# Remodelling a nanobody interface with ornithine acetyltransferase

The target was a bacterial bifunctional ornithine acetyltransferase/N-acetylglutamate synthase, an enzyme of arginine biosynthesis. The sequence used may represent a single domain.

Target sequence: GATKLISVNVSGAKSISDARKIGKTIVSSNLVKSAIFGEDANFGRIITAIGYSGCEIDPKCTYVQLNQIPVVDKGMAVLFDEQAMSNTLTHEHVTIDVQLGLGNAAATAYGCDLSYDYVRINGSYRT

Starting nanobody: QVQLQESGGGLVQAGGSLRLSCAASGHTLSDYNMGWFRQAPGKEREFVGAIFSVLGIISYADSVKDRFTISRDNAKNTVYLEMNNLKPEDTAVYYCAAASLDDSRLSRPEEMDYWGQGTQVTVSS

The site combined a helical surface, including target Phe43, Arg45, Ile47, Thr48 and Tyr52, with a loop carrying Gly75, Met76 and Ala77. Target Asp40, Asn42 and Glu82 offered further polar groups. The nanobody engaged this site mainly through its second and third complementarity-determining loops, CDR2 and CDR3.

All structures and outcomes here were computational estimates, with nothing measured. Numbering is sequential along each chain and follows no antibody scheme. Each variant was compared with the parent sequence, meaning the best design up to that point.

## G56S/I57L

In CDR2, Gly56 grazed target Gly75, while Ile57 rested against target Ile47, Val72, Gly75, Met76 and Ala77. With serine and leucine in their places, the modelled interface was essentially unchanged, and the parent sequence stayed. Leu57 lost target Met76 and Ala77, but binder Phe52 and Ser59 gained contacts with Ala77, which may have compensated.

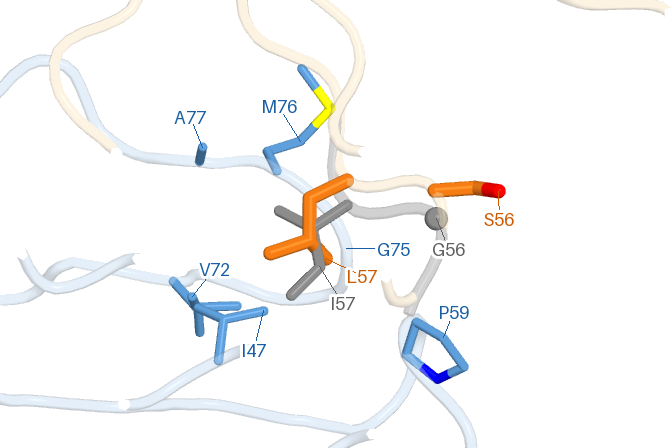
G56S/I57L is shown with old side chains in gray, new ones in orange, and target residues including Ile47, Val72 and Gly75 in blue. Throughout, dashed lines are the polar contacts of just the one model drawn; a bond that most other predictions lack is treated as absent in the text.

## I57F/S59G/S104F

This variant enlarged Ile57 in its largely hydrophobic patch and trimmed Ser59, which skimmed target Ala77. It also replaced CDR3 Ser104, which hydrogen-bonded to target Asn42 and the backbone of Phe43 and Gly44. The modelled interface deteriorated, and the variant was dropped.

Phe57 traded target Val72, Met76 and Ala77 for Pro59 and Thr62, while Phe104 merely lay against target Gly44. Losing the serine's hydrogen bonds was a plausible cost, although no replacement was isolated.

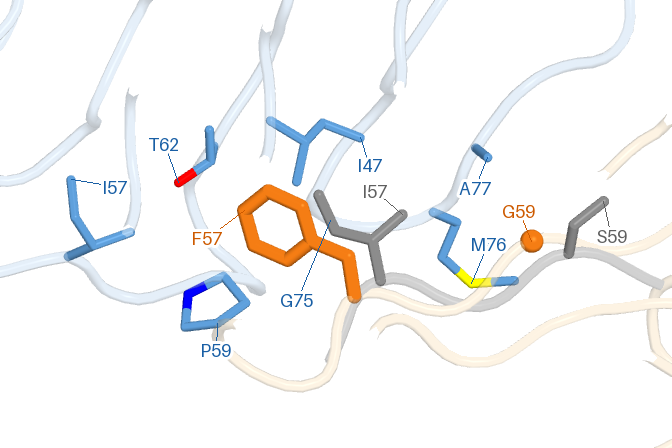
I57F and S59G are shown with target residues including Ile47, Pro59, Thr62 and Ala77.

## I57S/D102Q

Serine replaced the extensively packed Ile57. In CDR3, glutamine replaced Asp102, which touched target Leu31, formed a salt bridge with Arg45 and made backbone hydrogen bonds to Asn42 and Arg45. The modelled interface deteriorated sharply, so neither replacement was kept. The binder could not be placed reliably, leaving its new contacts unknown. Removing hydrophobic bulk and a charge pair together may have undermined both loops.

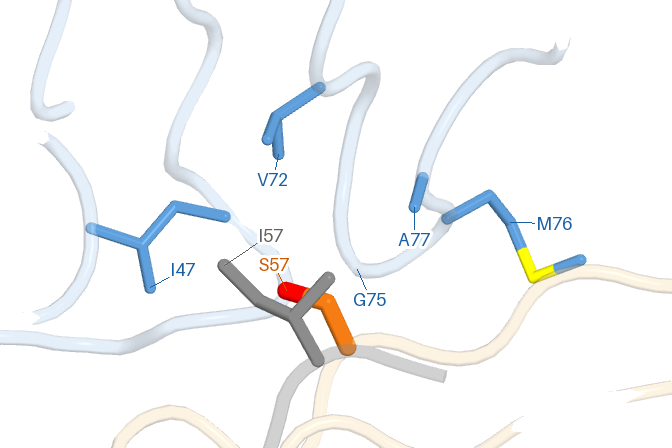
I57S is shown beside target Ile47, Val72, Gly75, Met76 and Ala77.

## S104H

Binder Ser104, nestled against target Asn42, Phe43 and Gly44, became histidine. The modelled interface held steady, and serine remained in the parent sequence. His104 gave up Phe43 and Gly44 but still touched Asn42 and hydrogen-bonded to it. A larger side chain therefore seemed acceptable here if it could serve that polar partner.

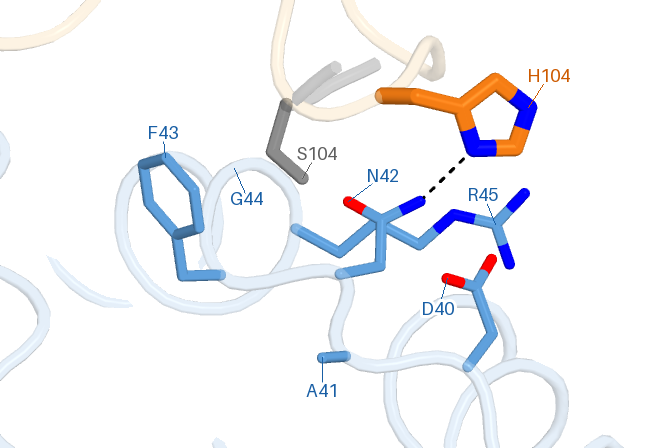
S104H is shown with target residues Asp40 through Arg45.

## D102Y/R105I

Both replacements removed CDR3 charges: Asp102 had paired with target Arg45, and Arg105 with target Asp40. The result was a deterioration of the modelled interface, and the variant was set aside.

Tyr102 retained contact with target Leu31 and a backbone hydrogen bond to Arg45, whereas Ile105 hardly reached Asp40 or Glu82. Binder Ser104 also lost contacts. The missing salt bridges probably mattered, but their separate contributions could not be resolved.

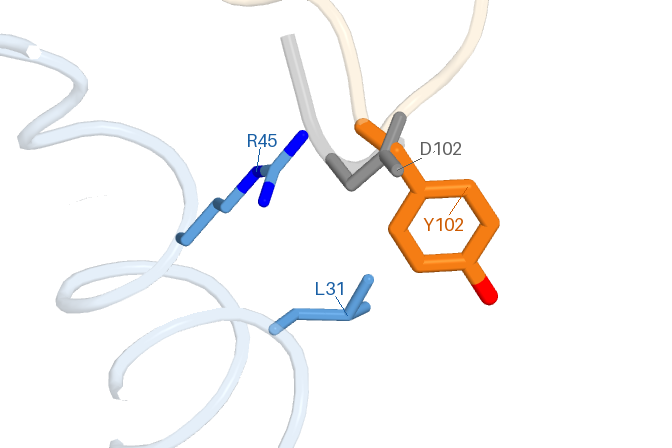
D102Y is shown with target Leu31 and Arg45.

## S107R

Ser107 in CDR3 had no persistent contact with the target. When it became arginine, the modelled interface improved, and this variant became the parent sequence.

Arg107 lay against target Leu79, a reminder that arginine has a long hydrocarbon stem as well as a charge. Binder Arg105 gained contact with target Phe43, while Ser104 lost its hold on Phe43 and its backbone bond to Asn42. The benefit may have come from added packing or from this wider adjustment of the loop.

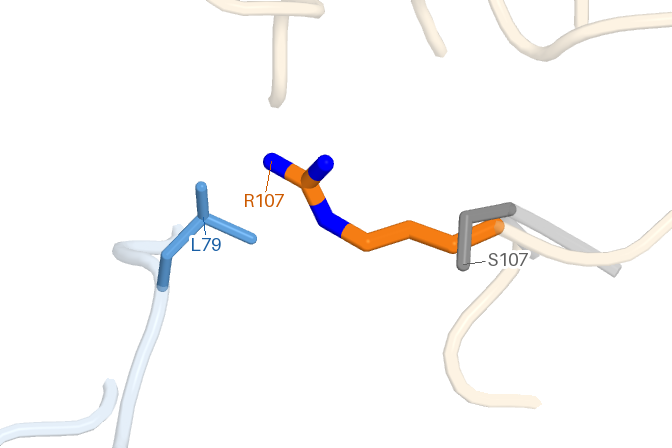
S107R is shown beside target Leu79.

## I58L/S100A

CDR2 Ile58 touched target Met76, and its backbone hydrogen-bonded to the backbones of Gly75 and Ala77. CDR3 Ser100 had no stable partner. Replacing them with leucine and alanine left the modelled interface about level, and neither was adopted. Leu58 reproduced the old contacts, consistent with main-chain bonds that need no particular side chain, and Ala100 remained unengaged.

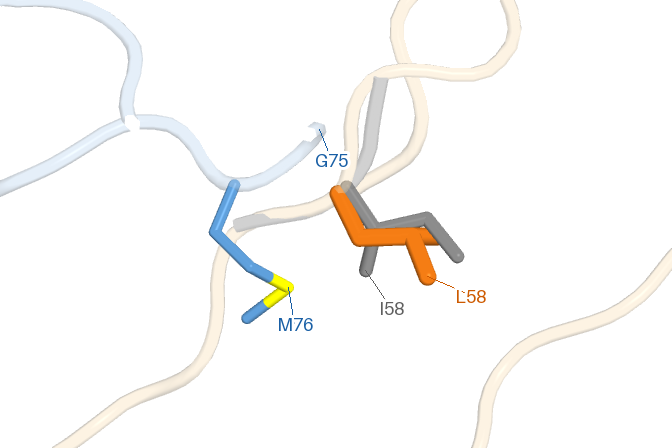
I58L is shown with target Gly75 and Met76.

## V54Y/S59R

Larger residues replaced CDR2 Val54, which sat against target Thr48, Gly51 and Tyr52, and Ser59, at the edge of target Ala77. The modelled interface deteriorated, leaving the parent sequence in place.

Despite its size, Tyr54 lost target Tyr52. Arg59 reached target Phe43 and Ala77, while binder Arg105 lost Phe43 and a salt bridge to Glu82. Either bulky replacement could have disturbed the fit.

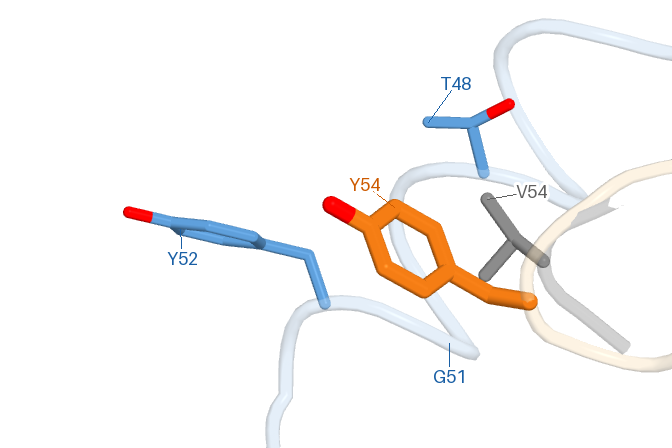
V54Y is shown with target Thr48, Gly51 and Tyr52.

## I58V/S104E/R107L

In the parent sequence, Ile58 paired with the target loop around Met76, Ser104 now only brushed target Asn42 and Gly44, and Arg107 leaned on target Leu79. With all three replaced, the modelled interface deteriorated greatly, and the variant was discarded.

Val58 preserved the loop contacts, Leu107 found no lasting partner, and binder Val54 lost target Thr48. Glu104 formed a salt bridge with target Arg45, but such a pair may not repay the cost of stripping water from a carboxylate. The combined replacements left the cause uncertain.

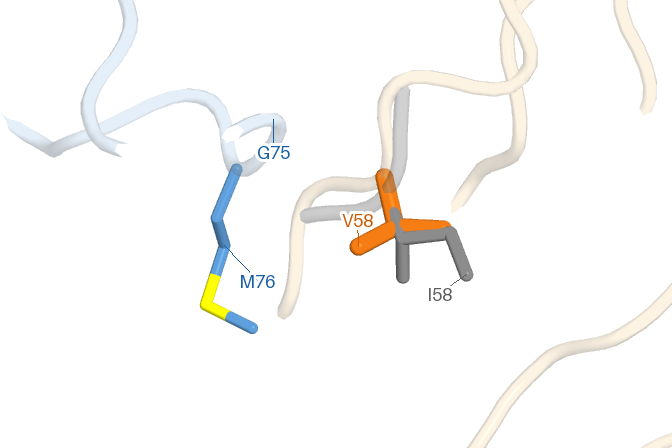
I58V is shown with target Gly75 and Met76.

## D103N

Asp103 in CDR3, only marginally in contact with target Asn42, became its neutral amide counterpart. The modelled interface showed no appreciable change, so aspartate stayed. Asn103 was just as peripheral, suggesting that charge at this position contributed little.

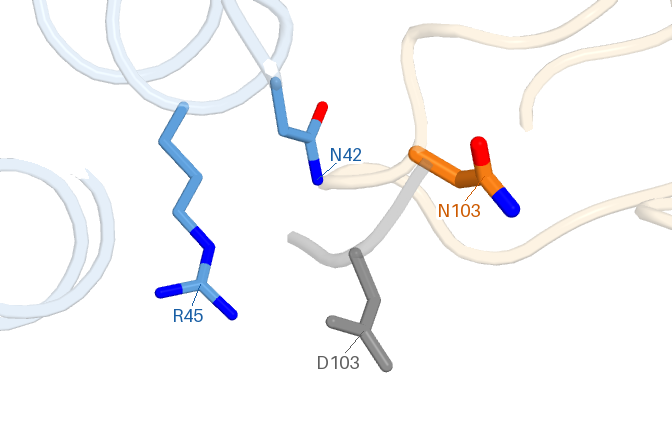
D103N is shown near target Asn42 and Arg45.

## I58L/L101I/D113L

This variant again replaced Ile58 beside target Met76. In CDR3 it changed Leu101, which lightly touched target Thr48 and Tyr52, and Asp113, which had no regular target contact. The modelled interface improved, and all three replacements entered the parent sequence.

Leu58 kept the loop pairing, Ile101 made a backbone hydrogen bond to target Thr48, and Leu113 stayed unengaged. Binder Phe52 gained target Ala77, and Ser104 recovered its backbone bond to Asn42. Isoleucine branches close to the main chain and may have helped position CDR3, although this variant could not assign the credit.

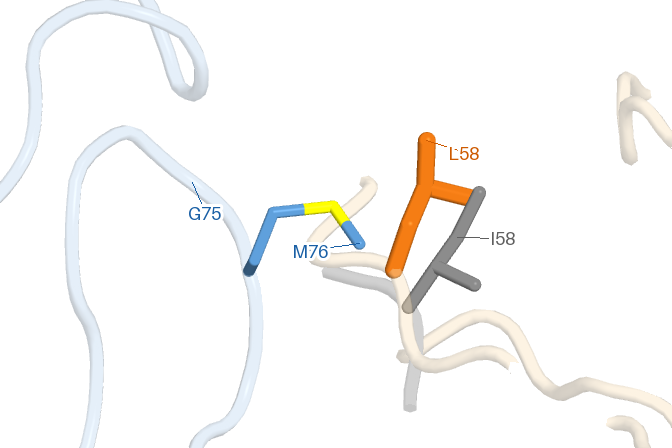
I58L is shown against target Gly75 and Met76.

## L58R/I101L

Arginine replaced Leu58, which lay along target Met76, while Ile101, bonded to target Thr48, reverted to leucine. Together they made the modelled interface deteriorate and were not retained.

Arg58 maintained the loop contacts, but Leu101 lost the hydrogen bond, and binder Phe52 lost target Ala77. This fitted a useful role for Ile101 without excluding a penalty for charge at position 58.

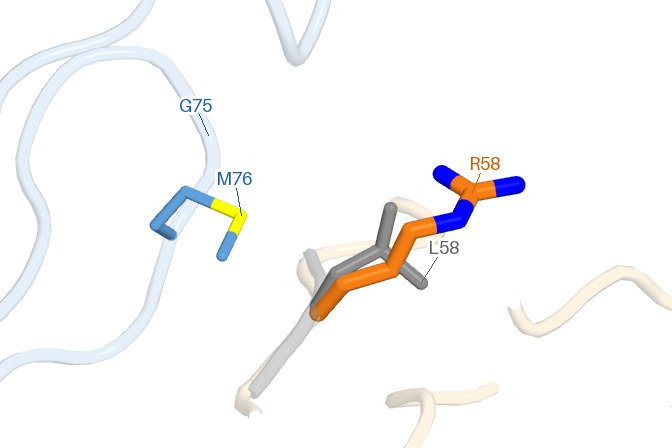
L58R is shown with target Gly75 and Met76.

## D103N/R107N

Asparagine replaced both Asp103, on the fringe of target Asn42 and Gly44, and Arg107, which contacted target Leu79. The modelled interface stayed much the same, and the parent sequence was kept.

Asn103 remained marginal and Asn107 lost Leu79, while binder Val54 and Leu55 picked up target Ile47 and Pro59, respectively. The Leu79 contact thus appeared dispensable in this background, perhaps because CDR2 compensated.

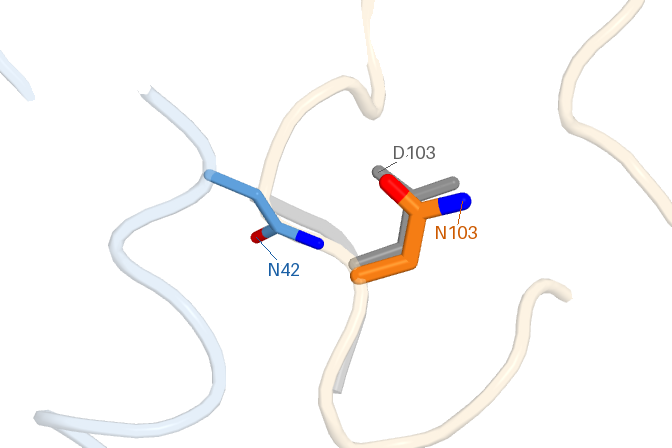
D103N is shown beside target Asn42.

## S104M

By this stage, binder Ser104 again fitted closely against target Asn42 and Phe43, hydrogen-bonding to both. With methionine as the only replacement, the modelled interface deteriorated severely, and serine was retained.

Met104 kept the backbone bond to Asn42 and touched target Phe43, Gly44 and Ile47, but the side-chain hydrogen bonds vanished and binder Phe52 lost Phe43. Since histidine had been tolerated earlier, lost polar bonding and intrusion on a neighbour were likelier explanations than size alone.

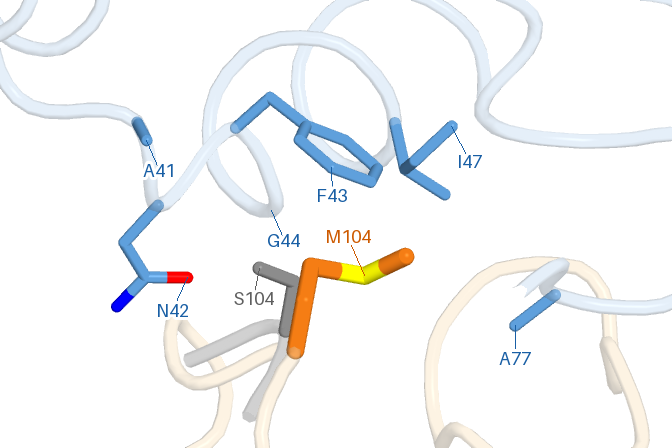
S104M is shown with target residues including Asn42, Phe43, Gly44 and Ile47.

## D102W/P109A

In CDR3, Asp102 now rested against target Arg45 without a salt bridge and hydrogen-bonded to Thr48. Pro109 had no consistent target contact. With tryptophan and alanine in their places, the modelled interface improved, giving a new parent sequence.

Trp102 spread across target Leu31, Arg45, Thr48 and Tyr52 and made a backbone hydrogen bond to Asn42. Binder Ile101 also settled against Thr48. The broad indole ring probably suited this surface, though Ala109, still without a target partner, might have altered the loop. The earlier tyrosine at 102 had covered less of the patch and had come with the loss of Arg105.

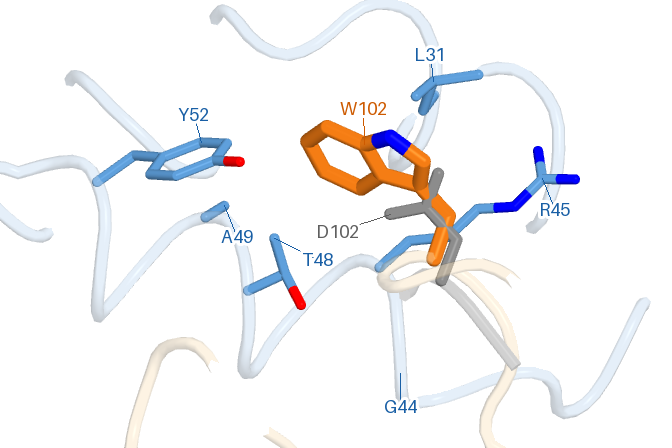
D102W is shown with target residues including Leu31, Arg45, Thr48 and Tyr52.

## S59Y

CDR2 Ser59, still only glancing off target Ala77, became tyrosine. A large deterioration of the modelled interface followed, and the replacement was rejected.

Tyr59 pressed against Ala77, binder Leu55 regained target Gly51, and Ile101 lost its packing against Thr48. These modest shifts did not explain so large an effect.

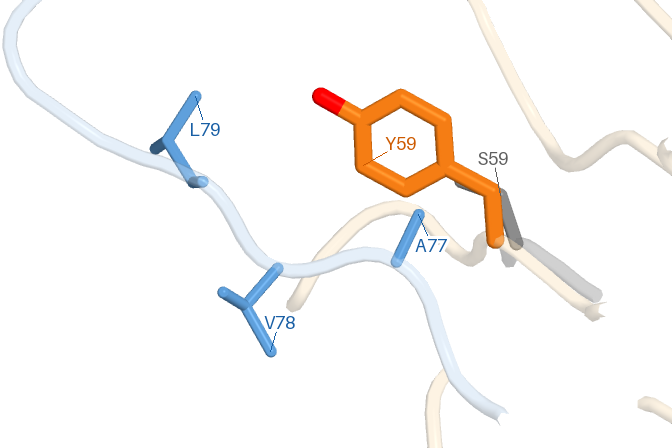
S59Y is shown with target Ala77, Val78 and Leu79.

## The final design: I58L/L101I/D102W/S107R/P109A/D113L

The best design overall was the parent sequence established by D102W/P109A. Its modelled interface was greatly improved over the starting one and was predicted with confidence.

Final nanobody: QVQLQESGGGLVQAGGSLRLSCAASGHTLSDYNMGWFRQAPGKEREFVGAIFSVLGILSYADSVKDRFTISRDNAKNTVYLEMNNLKPEDTAVYYCAAASIWDSRLRRAEEMLYWGQGTQVTVSS

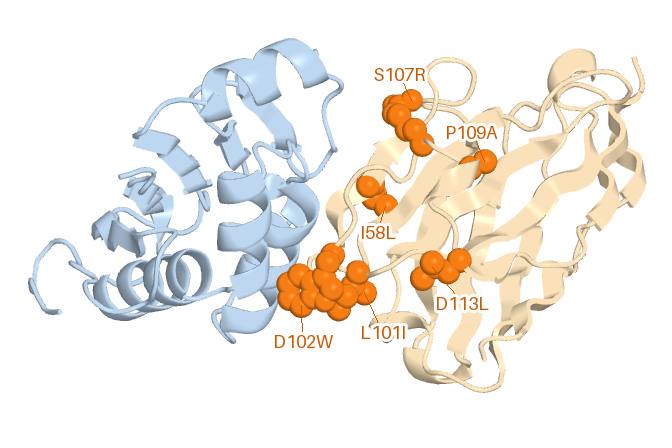
The final complex is shown with the target in pale blue, the binder in pale orange, and side chains that differ from the start as orange spheres.

## What this target wants from a binder

The predictions favored a hydrophobic CDR2, with Phe52, Val54, Leu55 and Ile57 covering the surface around target Ile47. Leucine was tolerated at 57, whereas phenylalanine and serine appeared only in poorer combinations. Binder position 58 paired through its backbone with target Gly75 and Ala77 and accepted isoleucine or leucine, while framework Tyr60 added contact with target Met76.

In CDR3, the favored combination placed isoleucine at 101 beside target Thr48 and tryptophan at 102 across target Leu31, Arg45 and Tyr52. Position 104 did best with serine or histidine, both able to hydrogen-bond to target Asn42. Binder Arg105 and Arg108 supplied positive charge for the acidic patch of target Asp40 and Glu82, while Arg107 helped initially but later seemed replaceable.

The clearest replacements to avoid were methionine at 104 and tyrosine at 59, each unfavorable on its own. Evidence from combined replacements also argued, less firmly, against phenylalanine or glutamate at 104, glycine or arginine at 59, tyrosine at 54, and removing the charge at 105.